Mutations in a nanobody designed against UPF0250 protein MED297_03330

The target was UPF0250 protein MED297_03330 from Saccharospirillaceae.

Target sequence: MNMNSEDAPKIEFPCDDYVIKIVGDAVPEYKPFVAGVLQKYDSTVHEARFSENPSKNGNFVSLTIRMRIEEEGHLEALFVELKGNSMVKMVL

Starting nanobody (VHH), numbered sequentially along the chain: QVQLVETGGGLVQPGGSLRLSCTASGFTVSSSAMHWVRQAPGKGLEWLSGINGDEGLAFYADSVKGRFTISRDNAKNTLYLQMNSLQPDDTAVYFCAKLLGGSLYSRHNYWGQGTQVTVSS

Backbone model:
């Protein structure tokens, strides 16, 4: 399958159940930052909704949450905002 | 024009190893996060591993952690996936990708053509 073609599978919006995973530094400021960014797009997001998974060495934490994304432009904007903070190492 | 070309797929017996290569053109491989993603027959896309641009930090899905290693050679503008201890469940088409924010289904992602890996006795 050619993943670059117009026929390749694409996510449809609005997406009620978009799973986002963010990997960042294991520091106290990280989770509140991520929550603050995502809340702009889905007001039901808060720190208690994240699943946390620390890295084997303890240097990083993966945060995972299911959230609603209204349109692709919102997803693009939130990824840019997340990556603009040096605590964030990868957005999945 | 961004272009990604995968090589190194093939047929291998269970327990075997393969190294996949992905040569990039149109951008510097170290300037963005790069990823390996696979699609098994009849299944959706599965993210496997990523390496971030600035620091070269590698991250892995639990299903491949300890068996697969992502790396890159900036002089050759090439991304690698070393796959060890391969099992039949690893049979898939393997893609390298430049993903927008990690979303597998964004229309702004760039993908290679894919390379087939078949693990069978």
């Amino acid at each position: 399958m050619n993943m670059n073609s117009e026929d390749a599978p694409k996510i449809e919006f609005p997406c009620d159940d978009y799973v986002i995973k963010i990997v960042g530094d294991a520091v106290p400021e990280y989770k509140p930052f991520v929550a603050g960014v995502l809340q702009k797009y889905d007001s039901t997001v808060h720190e208690a909704r994240f699943s946390e998974n620390p890295s084997k060495n303890g240097n990083f934490v993966s945060l995972t949450i299911r959230m609603r994304i209204e349109e692709e432009g919102h997803l693009e904007a939130l990824f840019v905002e997340l990556k603009g903070n040096s605590m964030v190492k990868m957005v999945l | 024009q961004v272009q990604l070309v995968e090589t190194g797929g093939g047929l291998v017996q269970p327990g075997g190893s393969l190294r996949l290569s992905c040569t990039a053109s149109g951008f510097t491989v170290s300037s963005s996060a790069m990823h390996w993603v696979r699609q098994a027959p009849g299944k959706g896309l599965e993210w496997l591993s990523g390496i971030n641009g600035d620091e070269g930090l590698a991250f892995y899905a639990d299903s491949v952690k300890g068996r697969f290693t992502i790396s890159r050679d900036n002089a050759k503008n090439t991304l690698y996936l070393q796959m060890n201890s391969l099992q039949p469940d690893d049979t898939a088409v393997y893609f390298c990708a430049k993903l927008l924010g990690g979303s597998l289904y964004s229309r702004h992602n760039y993908w290679g053509q894919g390379t087939q890996v078949t693990v069978s006795s």

All structures and changes in binding described here came from computation, and none was measured.

1. Y105R replaced a tyrosine in the binder's CDR3 that lay against target loop residues P9, K10 and I11. The mutation was predicted to weaken binding, so the starting sequence remained the working design. The mutant could not be placed reliably on the target. Arginine probably matched the proline and isoleucine less well than a flat ring did, and it would have brought a positive charge near target K10.

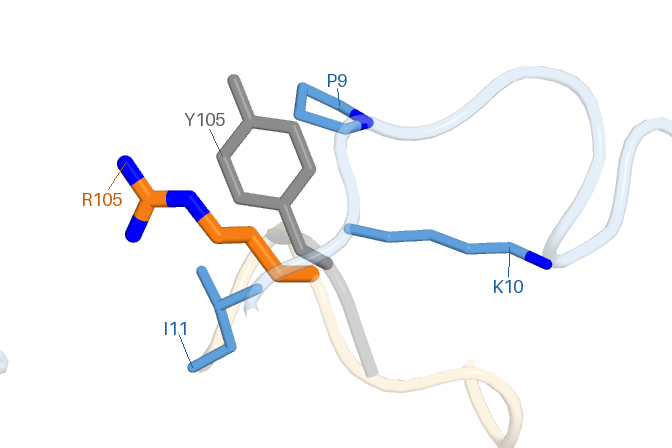
Y105R beside target P9, K10 and I11, with the old side chain in gray, the new one in orange and target residues in blue. These views use one predicted model apiece and draw its polar contacts as dashes; some don't hold up in repeat predictions, and the text doesn't count them.

2. G101Y put a large side chain on a CDR3 glycine that only grazed target F79, K83 and V91. Predicted binding was stronger, and the mutant became the working design. The tyrosine rested on E76 and F79 of the target helix, where its ring probably covered surface that glycine had left open.

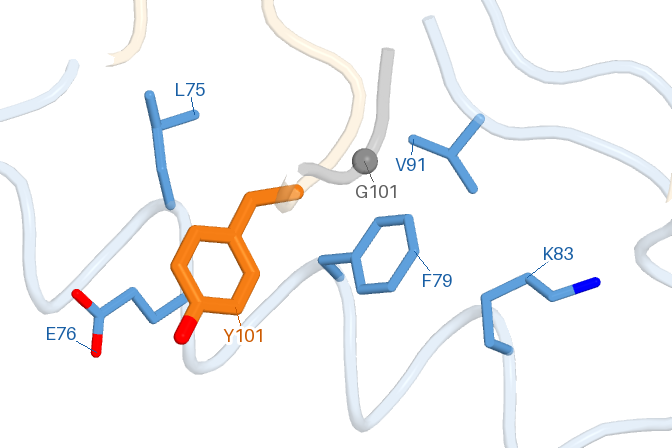
G101Y with target L75, E76, F79, K83 and V91.

3. N52T changed a CDR2 asparagine that hydrogen-bonded to the backbone of target K89. It was predicted to be neutral and was not kept. Threonine lost the bond and only brushed target K89 and M90, which suggested that the bond contributed little.

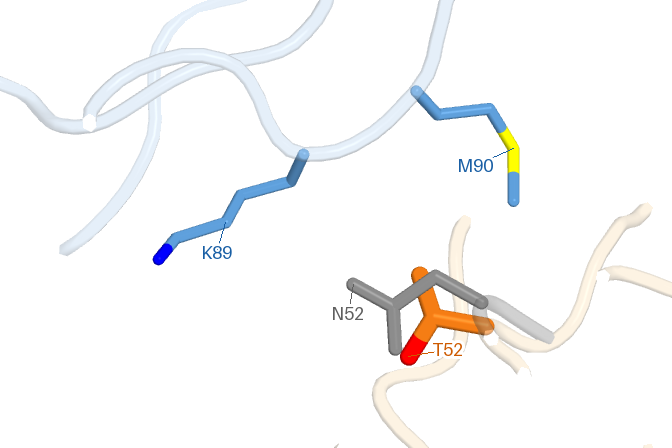
N52T with target K89 and M90.

4. H35L altered a CDR1 histidine in contact with target M90. Predicted binding was much weaker, and the working design kept H35. No dependable model of the complex emerged, so the cause was uncertain. Leucine can suit a methionine neighbour, but histidine's flat shape or polar groups may have been needed to support the binder's own loops.

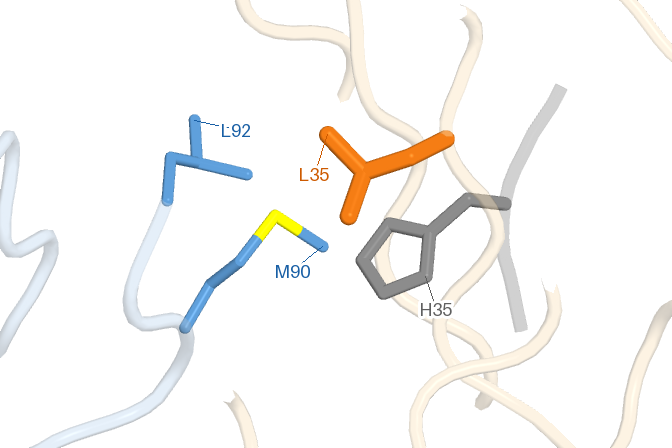
H35L with target M90 and L92.

5. S106I exchanged a CDR3 serine that made marginal contact with target E72. The mutation was predicted to be beneficial and joined G101Y in the working design. Isoleucine reached target F13 and L75, while binder Y101 gained contact with target E72 and L75. The benefit probably came from covering more nonpolar surface and seating the loop closer to the helix.

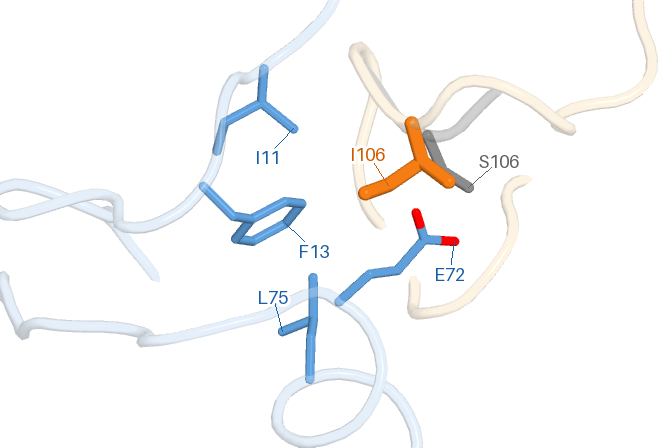
S106I with target I11, F13, E72 and L75.

6. S103F replaced a CDR3 serine that, in the working design, hydrogen-bonded to target Y18. Predicted binding was weaker, and the mutant was set aside. The phenylalanine touched target Y18, I20, L75, V91 and L92, but the hydrogen bond was gone. Binder Y101 also lost target E72 and L75, and binder I106 lost target F13. In this version of the loop, the ring seemed to fit only at its neighbours' expense.

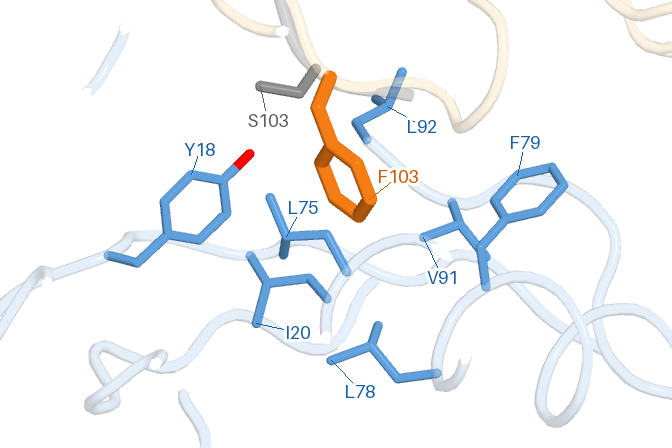
S103F with target Y18, I20, L75, V91 and L92.

7. G50R introduced a long, charged side chain at a CDR2 glycine that just reached target M90. It was predicted to be strongly deleterious and was dropped. The binder adopted a different pose, in which arginine still made little contact with M90. There may have been too little room for it in the earlier arrangement.

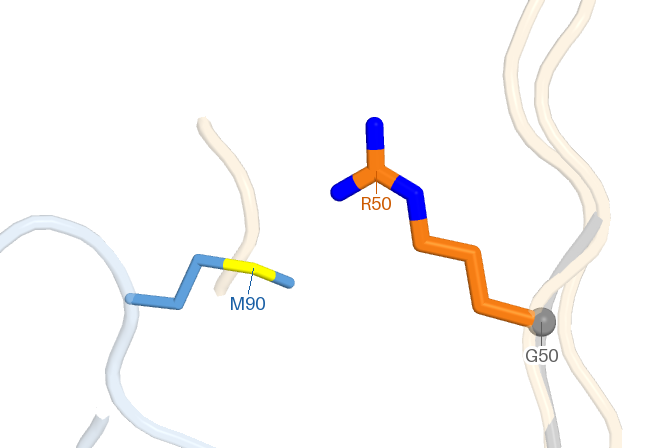
G50R near target M90, with the earlier binder overlaid on the mutant's pose.

8. Y101M removed the CDR3 ring that lay across target E72, L75, E76 and F79 and hydrogen-bonded to E76. This was predicted to weaken binding greatly, so Y101 stayed. Methionine retained the nonpolar partners, L75 and F79, but lost the glutamates. A flexible, hydrophobic chain was apparently a poor substitute for a broad ring with a polar tip on this partly charged helix face.

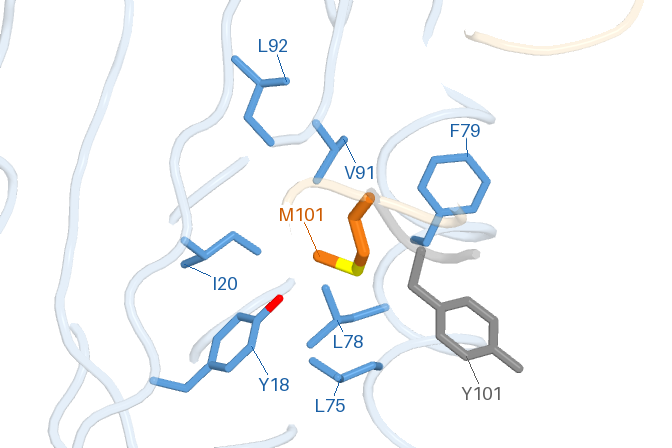
Y101M with target Y18, I20, L75, F79 and V91.

9. I51F/Y101I/G102N combined a CDR2 mutation with two in CDR3. Binder I51 had skimmed target M90, Y101 had covered the helix from E72 to F79, and G102 had lightly touched target F79, V91 and L92. Predicted binding was far weaker, and none of the mutations was kept. The mutant had no reliable pose. Loss of the tyrosine was a plausible cause, given Y101M, but the added bulk at 51 or 102 could also have mattered.

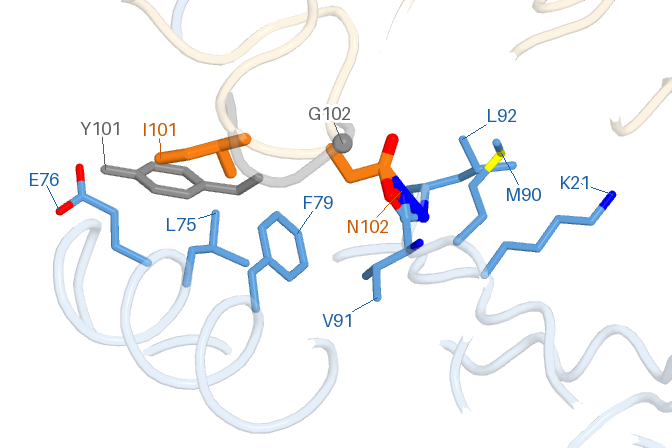
Y101I and G102N with target L75, E76, F79, V91 and L92.

10. G50L/I51M/Y101R changed two CDR2 residues at the edge of target M90, along with the CDR3 tyrosine on the target helix. The combination was predicted to be highly deleterious, leaving the working design as it was. Its placement was too uncertain to read contacts from. Arginine might in principle have paired with target E72 or E76, but enlarging G50 and replacing Y101 had each fared badly before, and either could have contributed here.

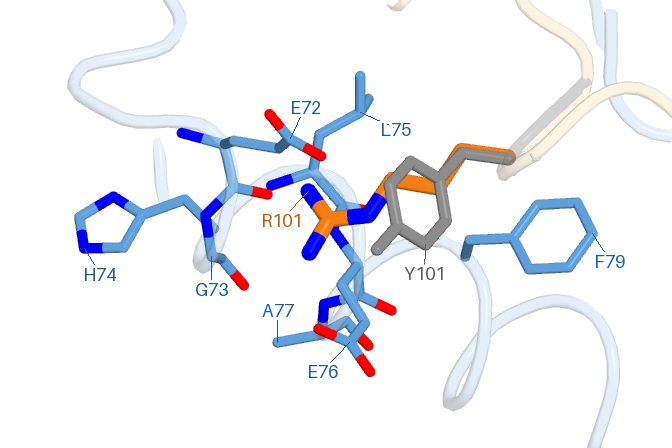
Y101R with target E72, L75, E76 and F79, the mutant overlaid on the earlier design's pose.

11. N52T was tried again, now alongside I106, with the CDR2 asparagine still bonded to the backbone of target K89. Predicted binding was essentially unchanged, and the mutation was not adopted. Threonine made only slight contact with target K89 and M90. Binder E55 stopped packing against K89, while framework residue D62 gained a hydrogen bond to target N53. These changes may have been minor or may have offset each other.

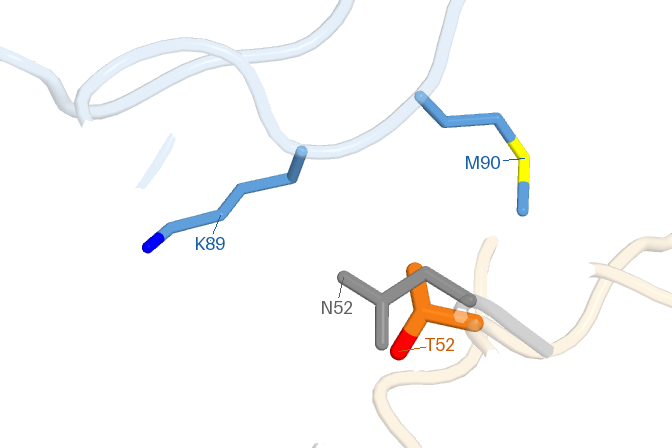
N52T beside target K89 and M90.

12. E55L/Y101R/Y105W altered CDR2 and CDR3 together. Binder E55 had formed a salt bridge with target K89, and Y101 had sat on the helix. Y105 had lain along target P9, K10 and I11, its backbone hydrogen-bonded to that of I11. The set was predicted to weaken binding sharply and was discarded. In the altered pose, L55 had no stable partner, R101 sat near the like charge of target K83, and W105 occupied the E72, L75, E76 and F79 surface formerly held by Y101. The lost salt bridge and the repulsion probably hurt, though the effects could not be separated.

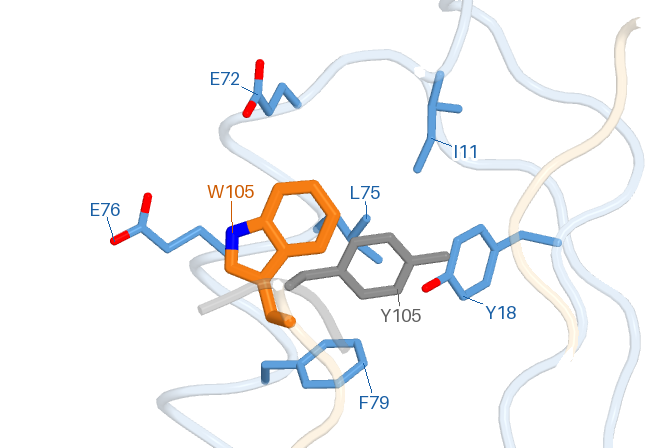
Y105W with target I11, E72, L75, E76 and F79, the earlier binder overlaid on the mutant's pose.

13. N52T/S103F/I106G replaced the CDR2 asparagine bonded to the target K89 backbone, the CDR3 serine bonded to target Y18, and the CDR3 isoleucine against target F13 and L75. Together they were predicted to strengthen binding, and all three entered the working design. F103 now lay on target E72, L75 and E76, a different site from that in mutant 6. G106 scarcely reached E72, but binder R107 gained packing and a backbone hydrogen bond there, and binder D62 bonded to target N53. Y101 gave up E72, L75 and its hydrogen bond to E76. Glycine may have supplied the room or flexibility for F103 to settle on the helix, although no single mutation could be credited.

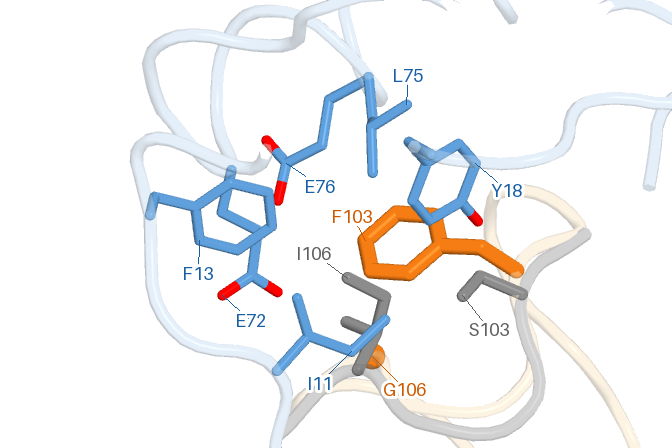
S103F and I106G with target F13, Y18, E72, L75 and E76.

14. Y101G restored the original CDR3 glycine in place of a tyrosine that now contacted target E76 and F79. Predicted binding was much weaker, and the tyrosine was retained. No trustworthy pose was found without it. The ring therefore appeared to remain an anchor, even after F103 had taken over part of its surface and its hydrogen bond had gone.

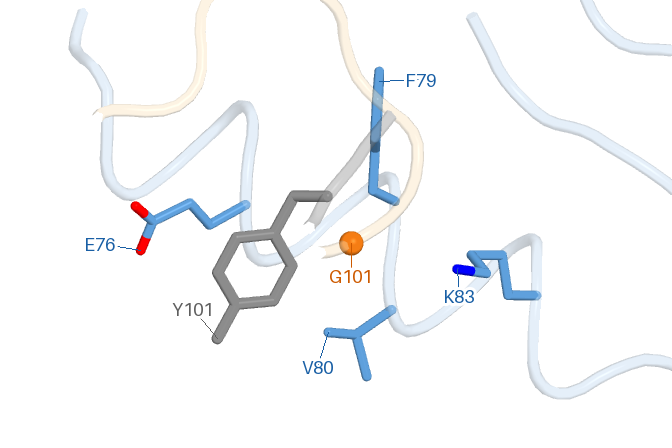
Y101G with target E76, F79, V80 and K83.

15. F103L put a smaller, aliphatic side chain where the CDR3 phenylalanine met target E72, L75 and E76. The mutation was predicted to be deleterious and was not carried forward. Leucine held on to L75 alone. With glycine at 106, the wider ring probably served to span both that leucine and the flanking glutamates.

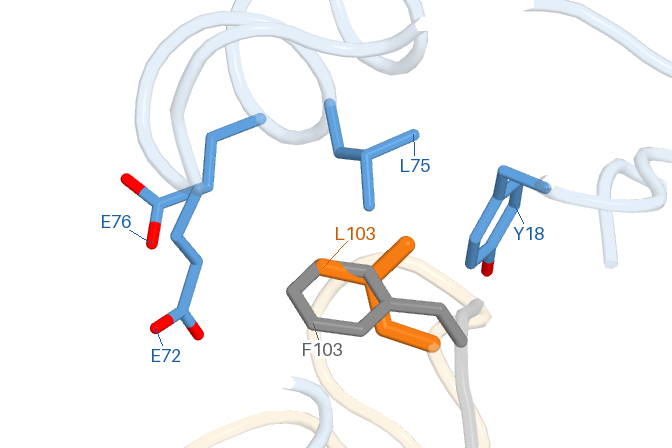
F103L with target Y18, E72, L75 and E76.

16. Y101L substituted leucine for the CDR3 tyrosine on target E76 and F79. It was predicted to weaken binding, so the working design stood. Leucine touched the same residues, but binder F103 lost target E72, and binder R107 lost its packing and backbone hydrogen bond there. The tyrosine thus seemed to help position the rest of CDR3, beyond making contacts of its own.

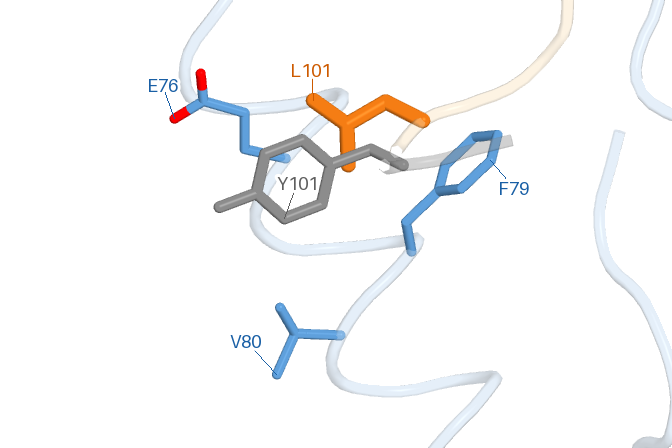
Y101L with target E76, F79 and V80.

17. Y110W enlarged an aromatic residue at the end of CDR3 that made glancing contact with target N4. Predicted binding was about the same, and Y110 was kept. Tryptophan also only brushed N4, so the position was probably too peripheral for a larger ring to help.

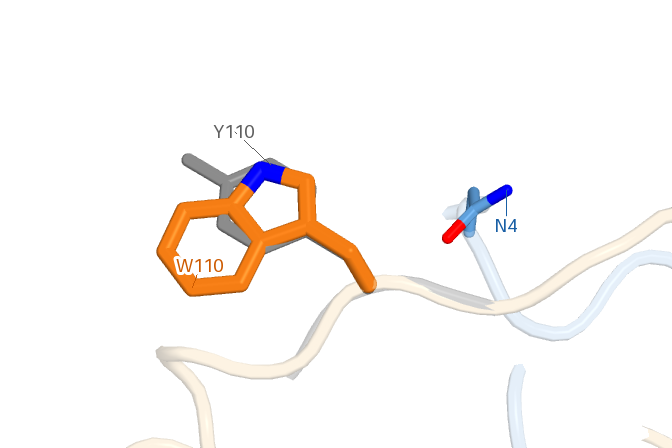
Y110W with target N4.

The best design overall was mutant 13, which differed from the start by N52T/G101Y/S103F/S106G. Its predicted binding was much stronger than that of the starting nanobody, and its interface was modelled with confidence.

Final sequence: QVQLVETGGGLVQPGGSLRLSCTASGFTVSSSAMHWVRQAPGKGLEWLSGITGDEGLAFYADSVKGRFTISRDNAKNTLYLQMNSLQPDDTAVYFCAKLLYGFLYGRHNYWGQGTQVTVSS

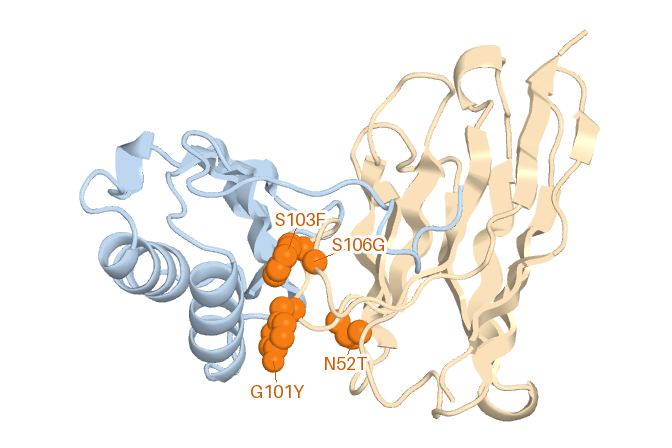
The final complex, with the target in pale blue, the binder in pale orange and the side chains that differ from the start as orange spheres.

The predictions favored aromatic CDR3 side chains against the target helix face formed by E72, L75, E76 and F79. Tyrosine at binder position 101 had the clearest support, outperforming glycine, methionine and leucine. Phenylalanine at 103 did better than leucine, but its value depended on context: it was unfavorable beside I106 and part of a favorable combination with G106 and T52. Binder R107 completed this patch with a salt bridge to target E72. On the target's P9 to I11 loop, the predictions preferred tyrosine to arginine at binder position 105.

Near target M90, the predictions favored keeping histidine at binder position 35 and glycine at 50. Other modelled contacts were never tested individually. Acidic binder E55 paired with target K89, and hydrophobic L57 and F59 covered the strand surface around target F60 and K89. In the framework, W47 met target L92, D62 bonded to target N53, and L45, F95 and W111 surrounded target M3. Binder position 52 accepted asparagine or threonine, and 110 accepted tyrosine or tryptophan. The changes to avoid, on these predictions, were removing the rings at 35, 101 or 105, placing a bulky residue such as arginine at 50, and combining large side chains at 103 and 106.